Student: The target is a bacterial DUF4844 domain-containing protein, with this sequence: MTIPEKAISDLDLFKSASKFDQDTVRTFYPGLADPEVKPLLTDLINQSVDDFKEVAVSDQPTEKQFQEKISIGLSRFTPLQLDTEDRARVCAYYEELMDMVGLESSGGILNNWMYGFDPAP

The starting design is a 94-residue minibinder: SKAEAEARRKFEAFKAKFDPLLKEFEEIIDEADKVATAEEDKSFIANAKQYIAKYKEHAELFEANMLKVSQQIYDQVLGALERSVALAKQLFQN

In silico complex, binder last:
Amino acid sequence: MTIPEKAISDLDLFKSASKFDQDTVRTFYPGLADPEVKPLLTDLINQSVDDFKEVAVSDQPTEKQFQEKISIGLSRFTPLQLDTEDRARVCAYYEELMDMVGLESSGGILNNWMYGFDPAP
Amino acid sequence: SKAEAEARRKFEAFKAKFDPLLKEFEEIIDEADKVATAEEDKSFIANAKQYIAKYKEHAELFEANMLKVSQQIYDQVLGALERSVALAKQLFQN
């Protein structure tokens, strides 16, 4: 697959951005249910940024390699038993990562993680 | 069947908690909408209305797929809705 020219710089900028803040400008996200875990969850997202950078700079990056990194990244959140708002916010961050590297689909990984089943065909 | 009756029972227990919370959310946003004059407030209200619609879609999805919905998912949606209502109160009821 073709990686956008700005992918690495966009990923680096995203890594530096504050995450899990209340957001009423673009959405109605109330912030984390437990504000004390903000550094932990931010670190977990940023580990996936590093995972995406690894694939993006490889000789022949594939969609499957990125999708595998999404699956690995989400597995880091699963034991935390986040509520639906926080889980949706995690998924939204993975959608941003996908946009930065030109990945069009997670292959159903995000939906299955969000609900425990895929509600879409 | 026994599994279908159990799934229906779990869904109905969820709806018993969900419906009052969603109604409270809607009432806060409807009252805020009646008094909003600034364009910024109208934007926040529109965002909240999209969230209300999203919660309605969750309930419809769960009703259609109740054999697949775990109690943990019901609890996670209820917790999330409670936080959305709290945010609405914070922003619009002062």

Where does it sit on the target?

Tutor: Its second and third helices cover the target's loop around F28, the stretch from L82 to D86 where a loop enters a helix, and a patch around Y115 and F117. All the structures and binding changes here come from computation, not measurement.

Student: Let's compare each mutant with the current lead, initially the starting design. The binder's Q76 rests against target L82 and D83 and hydrogen-bonds to L82 and T84, while its A80 lies against T84 and E85. Is predicted binding improved by Q76Y with A80H?

Tutor: It appears not; binding worsens. The mutant has no reliable placement on the target. Two rings may crowd this close approach, but I can't blame either substitution alone.

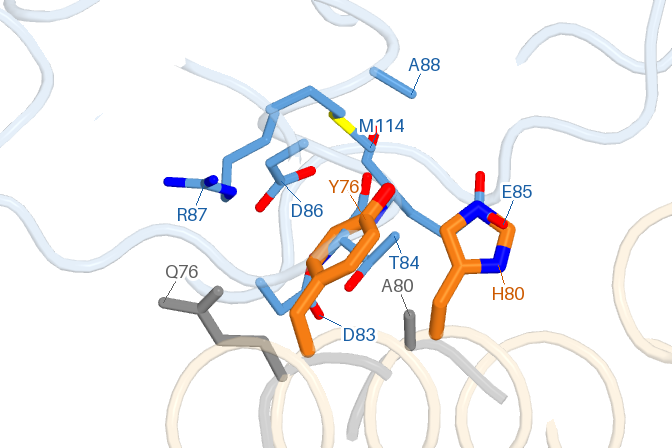
Q76Y and A80H overlaid on the earlier design's pose near target D83 to R87 and M114, with old side chains gray, new ones orange and target residues blue. These views use one predicted model apiece and draw its polar contacts as dashes; the text goes by what most predictions agree on, which may be fewer bonds.

Student: The binder's N47, on helix 2, hydrogen-bonds to the backbone of target T24, V25 and T27. Suppose I claim N47V is predicted to bind better. Agree or disagree?

Tutor: Disagree; it is predicted to bind worse. Its position is uncertain, but valine's side chain cannot form hydrogen bonds, so it probably loses the amide's hold on this loop.

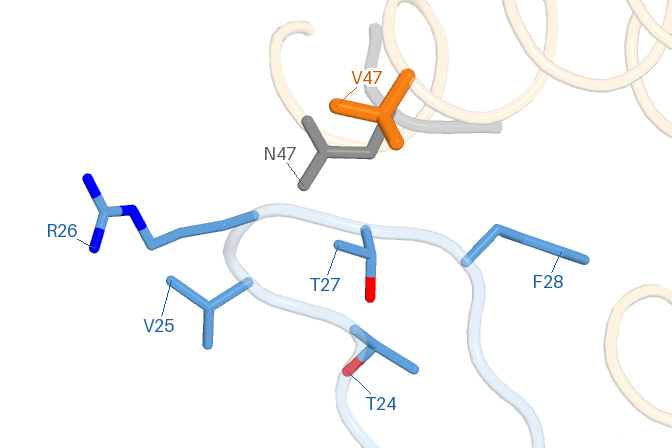
N47V beside the target loop from T24 to F28.

Student: Tell me what A80T does to computed affinity. That is the helix 3 alanine against target T84 and E85.

Tutor: It lowers the computed affinity. No dependable arrangement emerges, so I can only infer that a branched side chain is too bulky here.

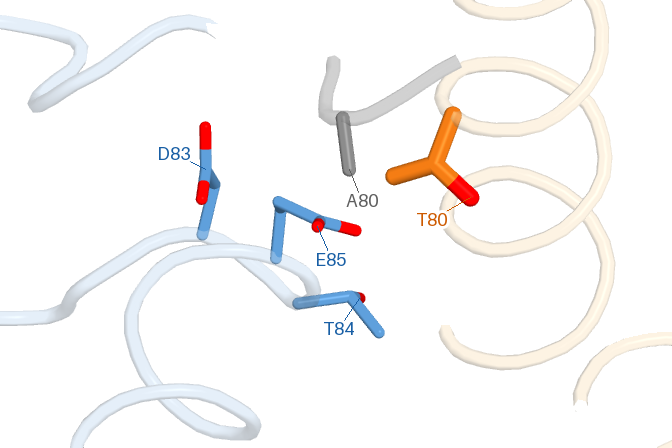
A80T near target D83, T84 and E85.

Student: With A80N at that same contact, is the mutant expected to bind worse?

Tutor: Yes, worse in the prediction. Again the contacts are unresolved. Asparagine offers hydrogen bonds, but like threonine it is larger than alanine, which suggests that space is the constraint.

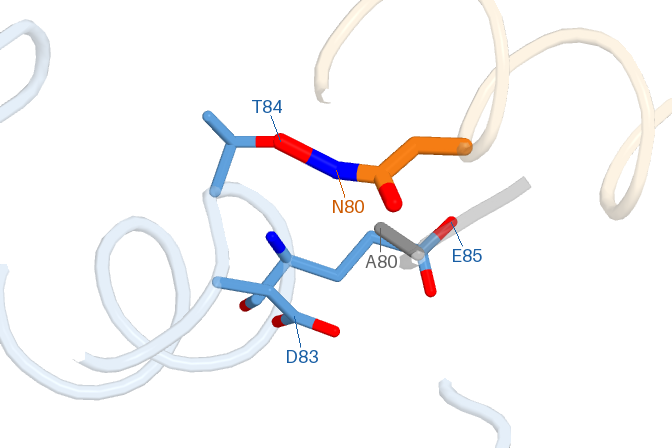
A80N near target D83, T84 and E85.

Student: The binder's L61 leans on target Y115 and P119. Pick the word for L61P's modelled binding: stronger or weaker?

Tutor: Weaker, as modelled. There is no trustworthy complex to inspect. Proline removes leucine's long nonpolar side chain and lacks the backbone NH that a helix uses, so it may also distort helix 2.

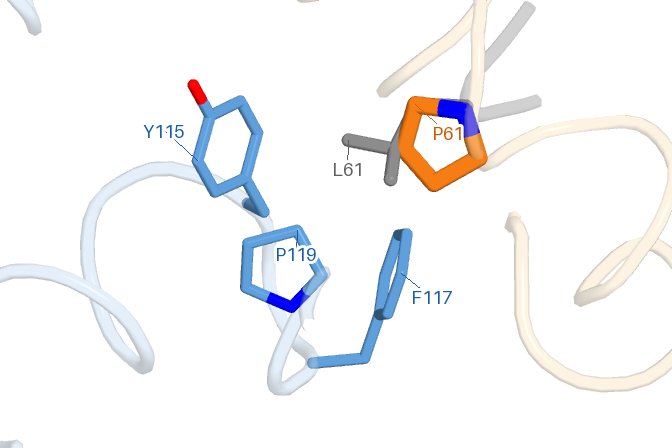
L61P beside target Y115, F117 and P119.

Student: Also on helix 2, A48 touches target F28. Is the binder improved by A48V?

Tutor: It appears so, with a large predicted gain, and this becomes the current lead. V48 still meets F28, and the binder's F44 gains contact with target R26, T27 and F28, although its N47 loses hydrogen bonds to the loop backbone. Valine probably fills spare room beside the aromatic ring, making a snugger nonpolar seat.

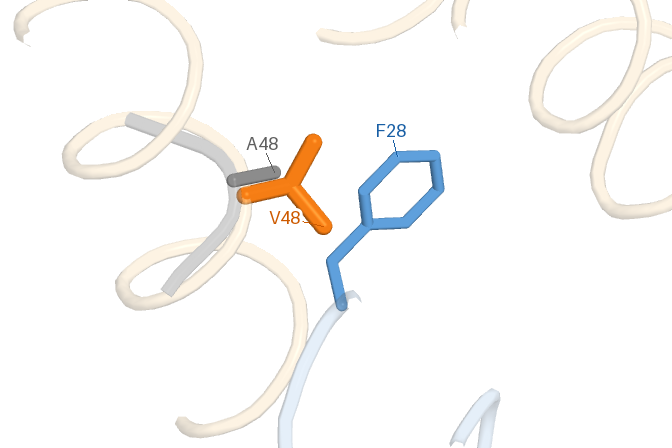
A48V next to target F28.

Student: On helix 3, Q72 grazes target Q81, while Q76 lies against D83 and hydrogen-bonds to L82 and T84. My claim is that Q72H with Q76M improves predicted binding. Do you agree?

Tutor: I disagree; predicted binding is far worse. The mutant cannot be placed with confidence. Losing glutamine's hydrogen-bonding amide at 76 may matter, but the two effects are not separated.

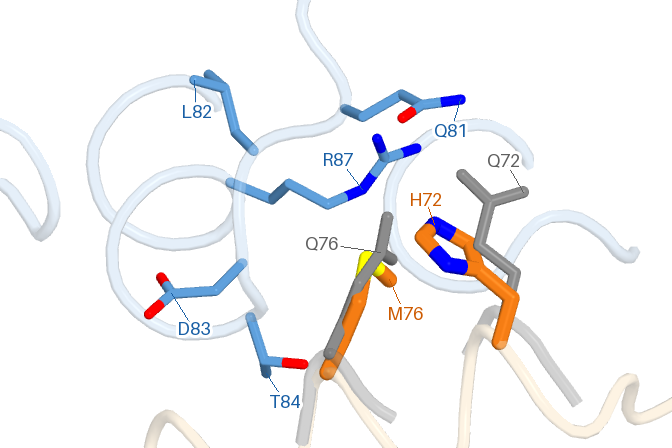
Q72H and Q76M near target Q81 to T84 and R87.

Student: Then tell me what Q72I alone does to predicted affinity, given that light touch on target Q81.

Tutor: It lowers predicted affinity sharply. I72 makes no lasting target contact. Farther away, the binder's F44, Y51 and L91 lose contact with target R26, P30 and F28 respectively, while its S84 gains F28. This edge position may prefer a polar residue, though the local contacts don't explain so large a drop.

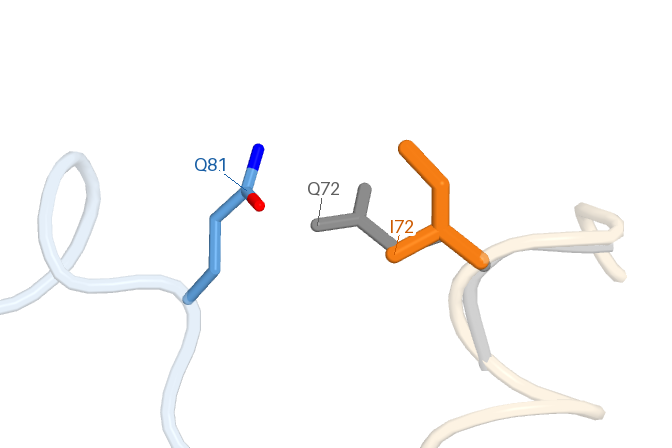
Q72I beside target Q81.

Student: The binder's V77, on helix 3, presses against target T84 and hydrogen-bonds to it through its own backbone. Is V77N expected to bind worse?

Tutor: Yes, far worse by prediction. N77 keeps the backbone bond but loses the packing, and the binder's F44 loses target V25, R26 and T27, despite new contacts elsewhere. A polar amide may be costly in a tight spot where it finds no partner.

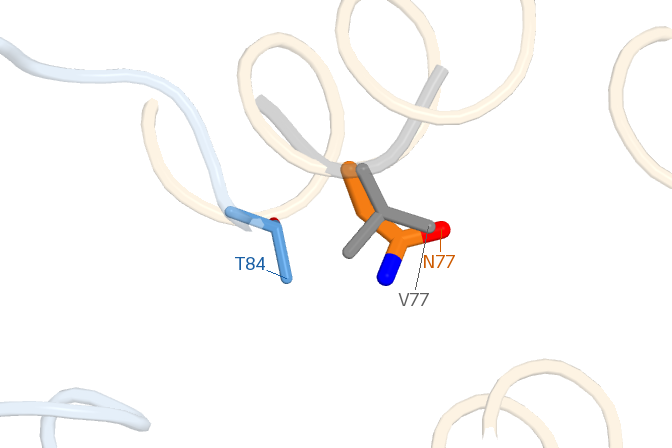
V77N beside target T84.

Student: And if V77A replaces that same valine against T84, is computed binding stronger or weaker?

Tutor: Stronger, as computed, so V77A joins A48V in the current lead. A77 only brushes T84, and the binder's Q76 and A80 also give up contacts there, while its F62 reaches target F117. A smaller side chain may let the helices settle differently without introducing an unpaired polar group.

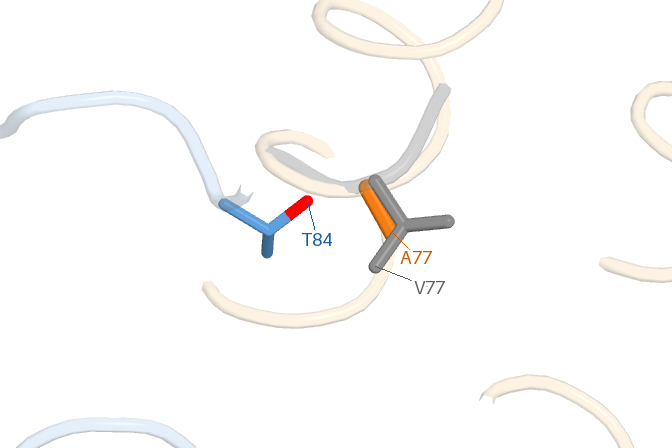
V77A beside target T84.

Student: On helix 2, Y51 lies against target F28, P30 and E85, and hydrogen-bonds to E85. Does Y51K improve the binder?

Tutor: It appears so; predicted binding improves, and the substitution is kept. K51 forms a salt bridge with E85 and a hydrogen bond to F28's backbone while resting against both. Contacts shift elsewhere too, but lysine seems well matched here, with a carbon chain for the ring and a positive tip for the acid.

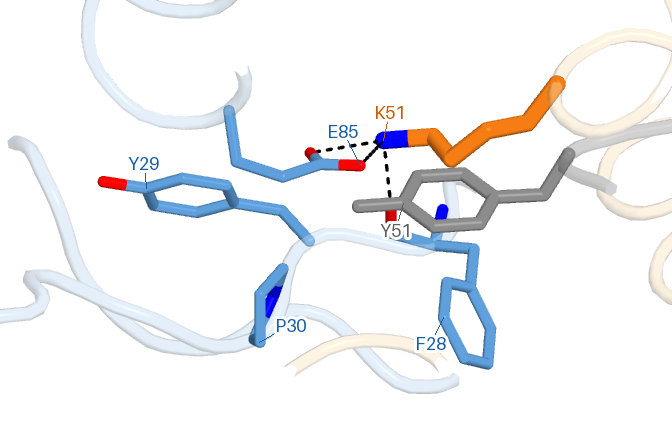
Y51K among target F28, Y29, P30 and E85.

Student: K51I replaces that lysine linking target F28 and E85. I claim it binds better in the model. Agree or disagree?

Tutor: Disagree; it is modelled to bind worse. I51 still touches F28, but the backbone hydrogen bond and the contacts with E85 are gone. Nonpolar contact apparently does only part of this position's job.

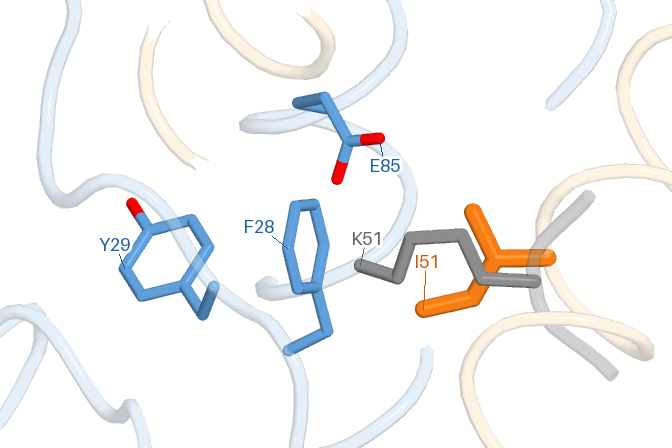
K51I near target F28, Y29 and E85.

Student: The binder's A80 now sits against target D83, T84 and E85. What does A80G do to predicted affinity?

Tutor: It raises predicted affinity, and the current lead takes on G80. Glycine only skims those residues, while the binder's Y55 gains packing with T84, and its Q76 gains contact with L82 and a backbone-to-backbone bond with T84, losing a bond to R87. Glycine usually destabilizes a helix, but here it probably allows a closer approach, which fits the losses with threonine and asparagine.

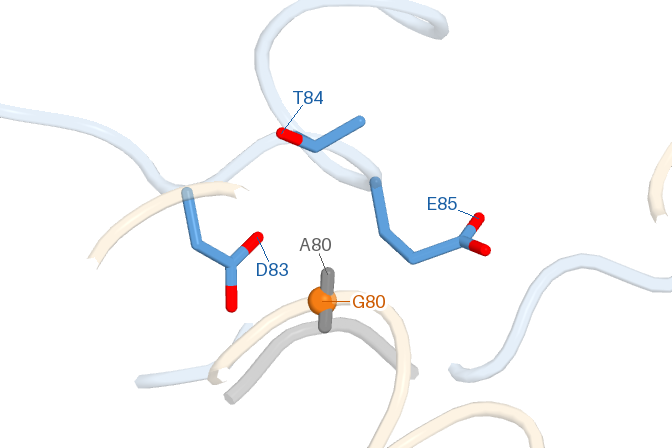
A80G near target D83, T84 and E85.

Student: The binder's Q76 touches target L82 and D83, and both it and A77 bond to T84 through their backbones. Is Q76N with A77V predicted to bind worse?

Tutor: No, it is predicted to bind about equally, so neither is kept. The bonds to T84 survive, and N76 hydrogen-bonds to L82's backbone. Valine's earlier disadvantage doesn't show, perhaps because the surroundings now include G80, or because N76 compensates.

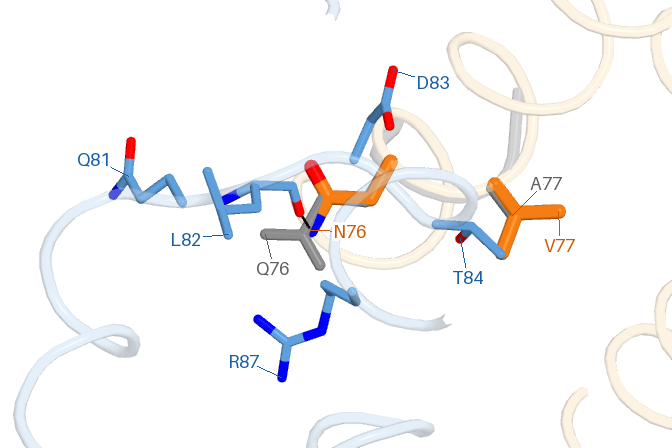
Q76N and A77V near target Q81 to T84 and R87.

Student: The binder's A88, on helix 3, touches target F28. Which word fits A88G's expected binding, stronger or weaker?

Tutor: Neither; it is expected to be about equal, and A88 stays. G88 scarcely reaches F28, and the binder's H58 loses target M114. The other side chains around F28 probably make this methyl group dispensable.

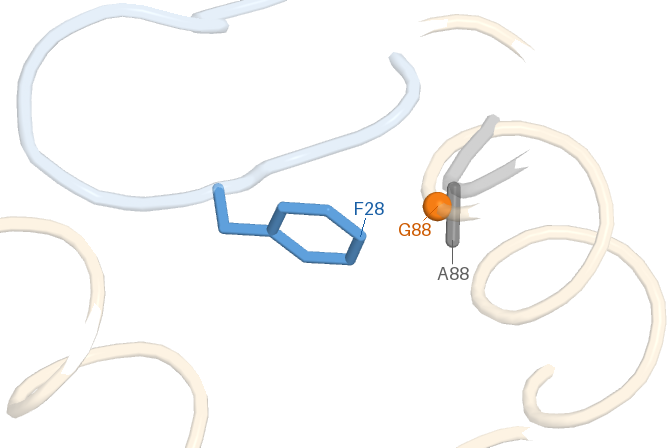
A88G next to target F28.

Student: On helix 2, Y55 rests on target T84 and E85 and hydrogen-bonds to E85. Is the binder improved by Y55K?

Tutor: It appears not; predicted binding hardly changes, so Y55 remains. K55 makes a salt bridge with E85, but tyrosine's packing disappears, as do backbone hydrogen bonds from binder Q76 and A77 to T84. The gain and losses may cancel.

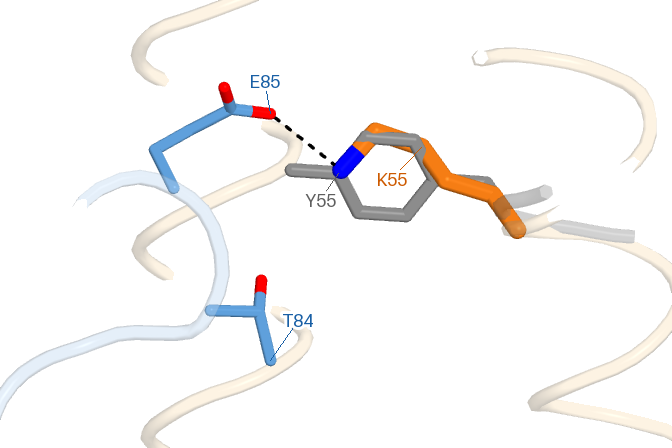
Y55K beside target T84 and E85.

Student: Take the binder's Q76 again, against target L82 and D83 and bonded to T84. I claim Q76E has better computed binding. Agree or disagree?

Tutor: Disagree; it is computed to be about equal, and Q76 stays. E76 keeps the packing and the backbone-to-backbone bond, loses another bond to T84, and forms a salt bridge with target R87. Placing a negative charge near D83 may offset that attraction.

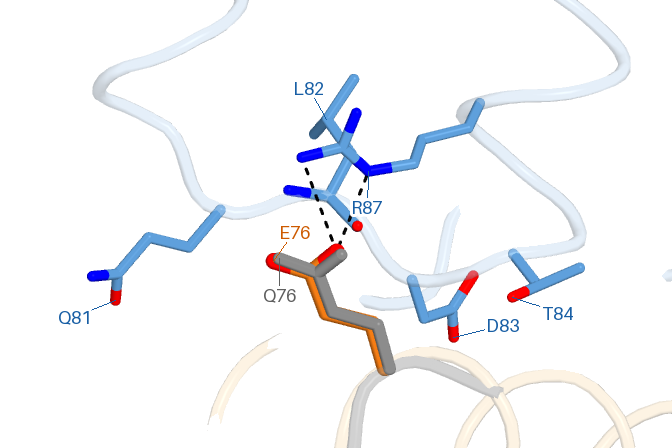
Q76E near target Q81 to T84 and R87.

Student: F44 on helix 2 contacts target T24, V25, R26 and F28, and I73 on helix 3 contacts target G116. Tell me what F44I with I73M does to predicted affinity.

Tutor: The pair raises predicted affinity, and both enter the current lead. I44 keeps T24 and F28, while M73 reaches F117 as well as G116. The binder's N47 regains bonds to the backbone of T24 and V25, giving up one to R26. Isoleucine may leave the loop more room, and flexible methionine may fit the aromatic patch, but neither can be credited alone.

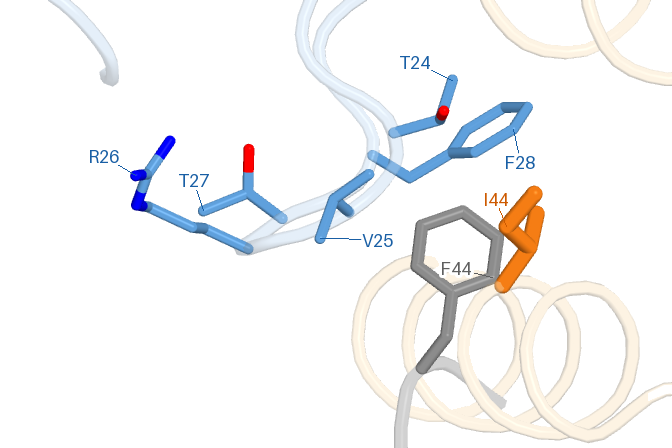
F44I beside the target loop from T24 to F28.

Student: Which design ranks highest overall?

Tutor: The one carrying F44I, A48V, Y51K, I73M, V77A and A80G. It has a confidently modelled interface and is predicted to bind far better than the start.

Its sequence is: SKAEAEARRKFEAFKAKFDPLLKEFEEIIDEADKVATAEEDKSIIANVKQKIAKYKEHAELFEANMLKVSQQMYDQALGGLERSVALAKQLFQN

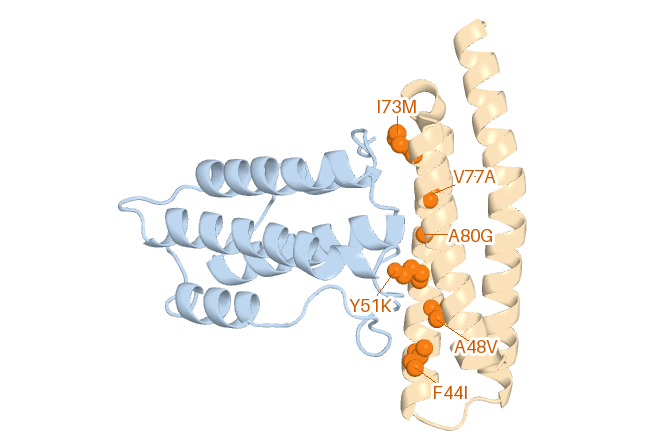
The whole final complex, with the target pale blue, the binder pale orange and side chains that differ from the start as orange spheres.

Student: So what does this target want from a binder?

Tutor: The predictions favor a nonpolar cradle for target F28, formed by binder F25, I44, V48, L87 and L91, with the clearest gain from valine at 48. Beside it, they favor asparagine at 47 for the loop backbone and lysine at 51 to link F28 with E85. The binder's R83 pairs with target D83 and D86, though no mutant tests it.

Opposite target T84, they favor small residues, glycine at 80 and, less decisively, alanine at 77, with a polar side chain at 76. The target's Y115 and F117 patch is covered by binder H58, L61, F62 and their neighbours, including M73, whose benefit is seen only together with I44.

They disfavor larger residues at 80, asparagine at 77, proline at 61, and branched nonpolar replacements at 47, 51 or 72. Extra salt bridges from 55 or 76 bring no predicted gain.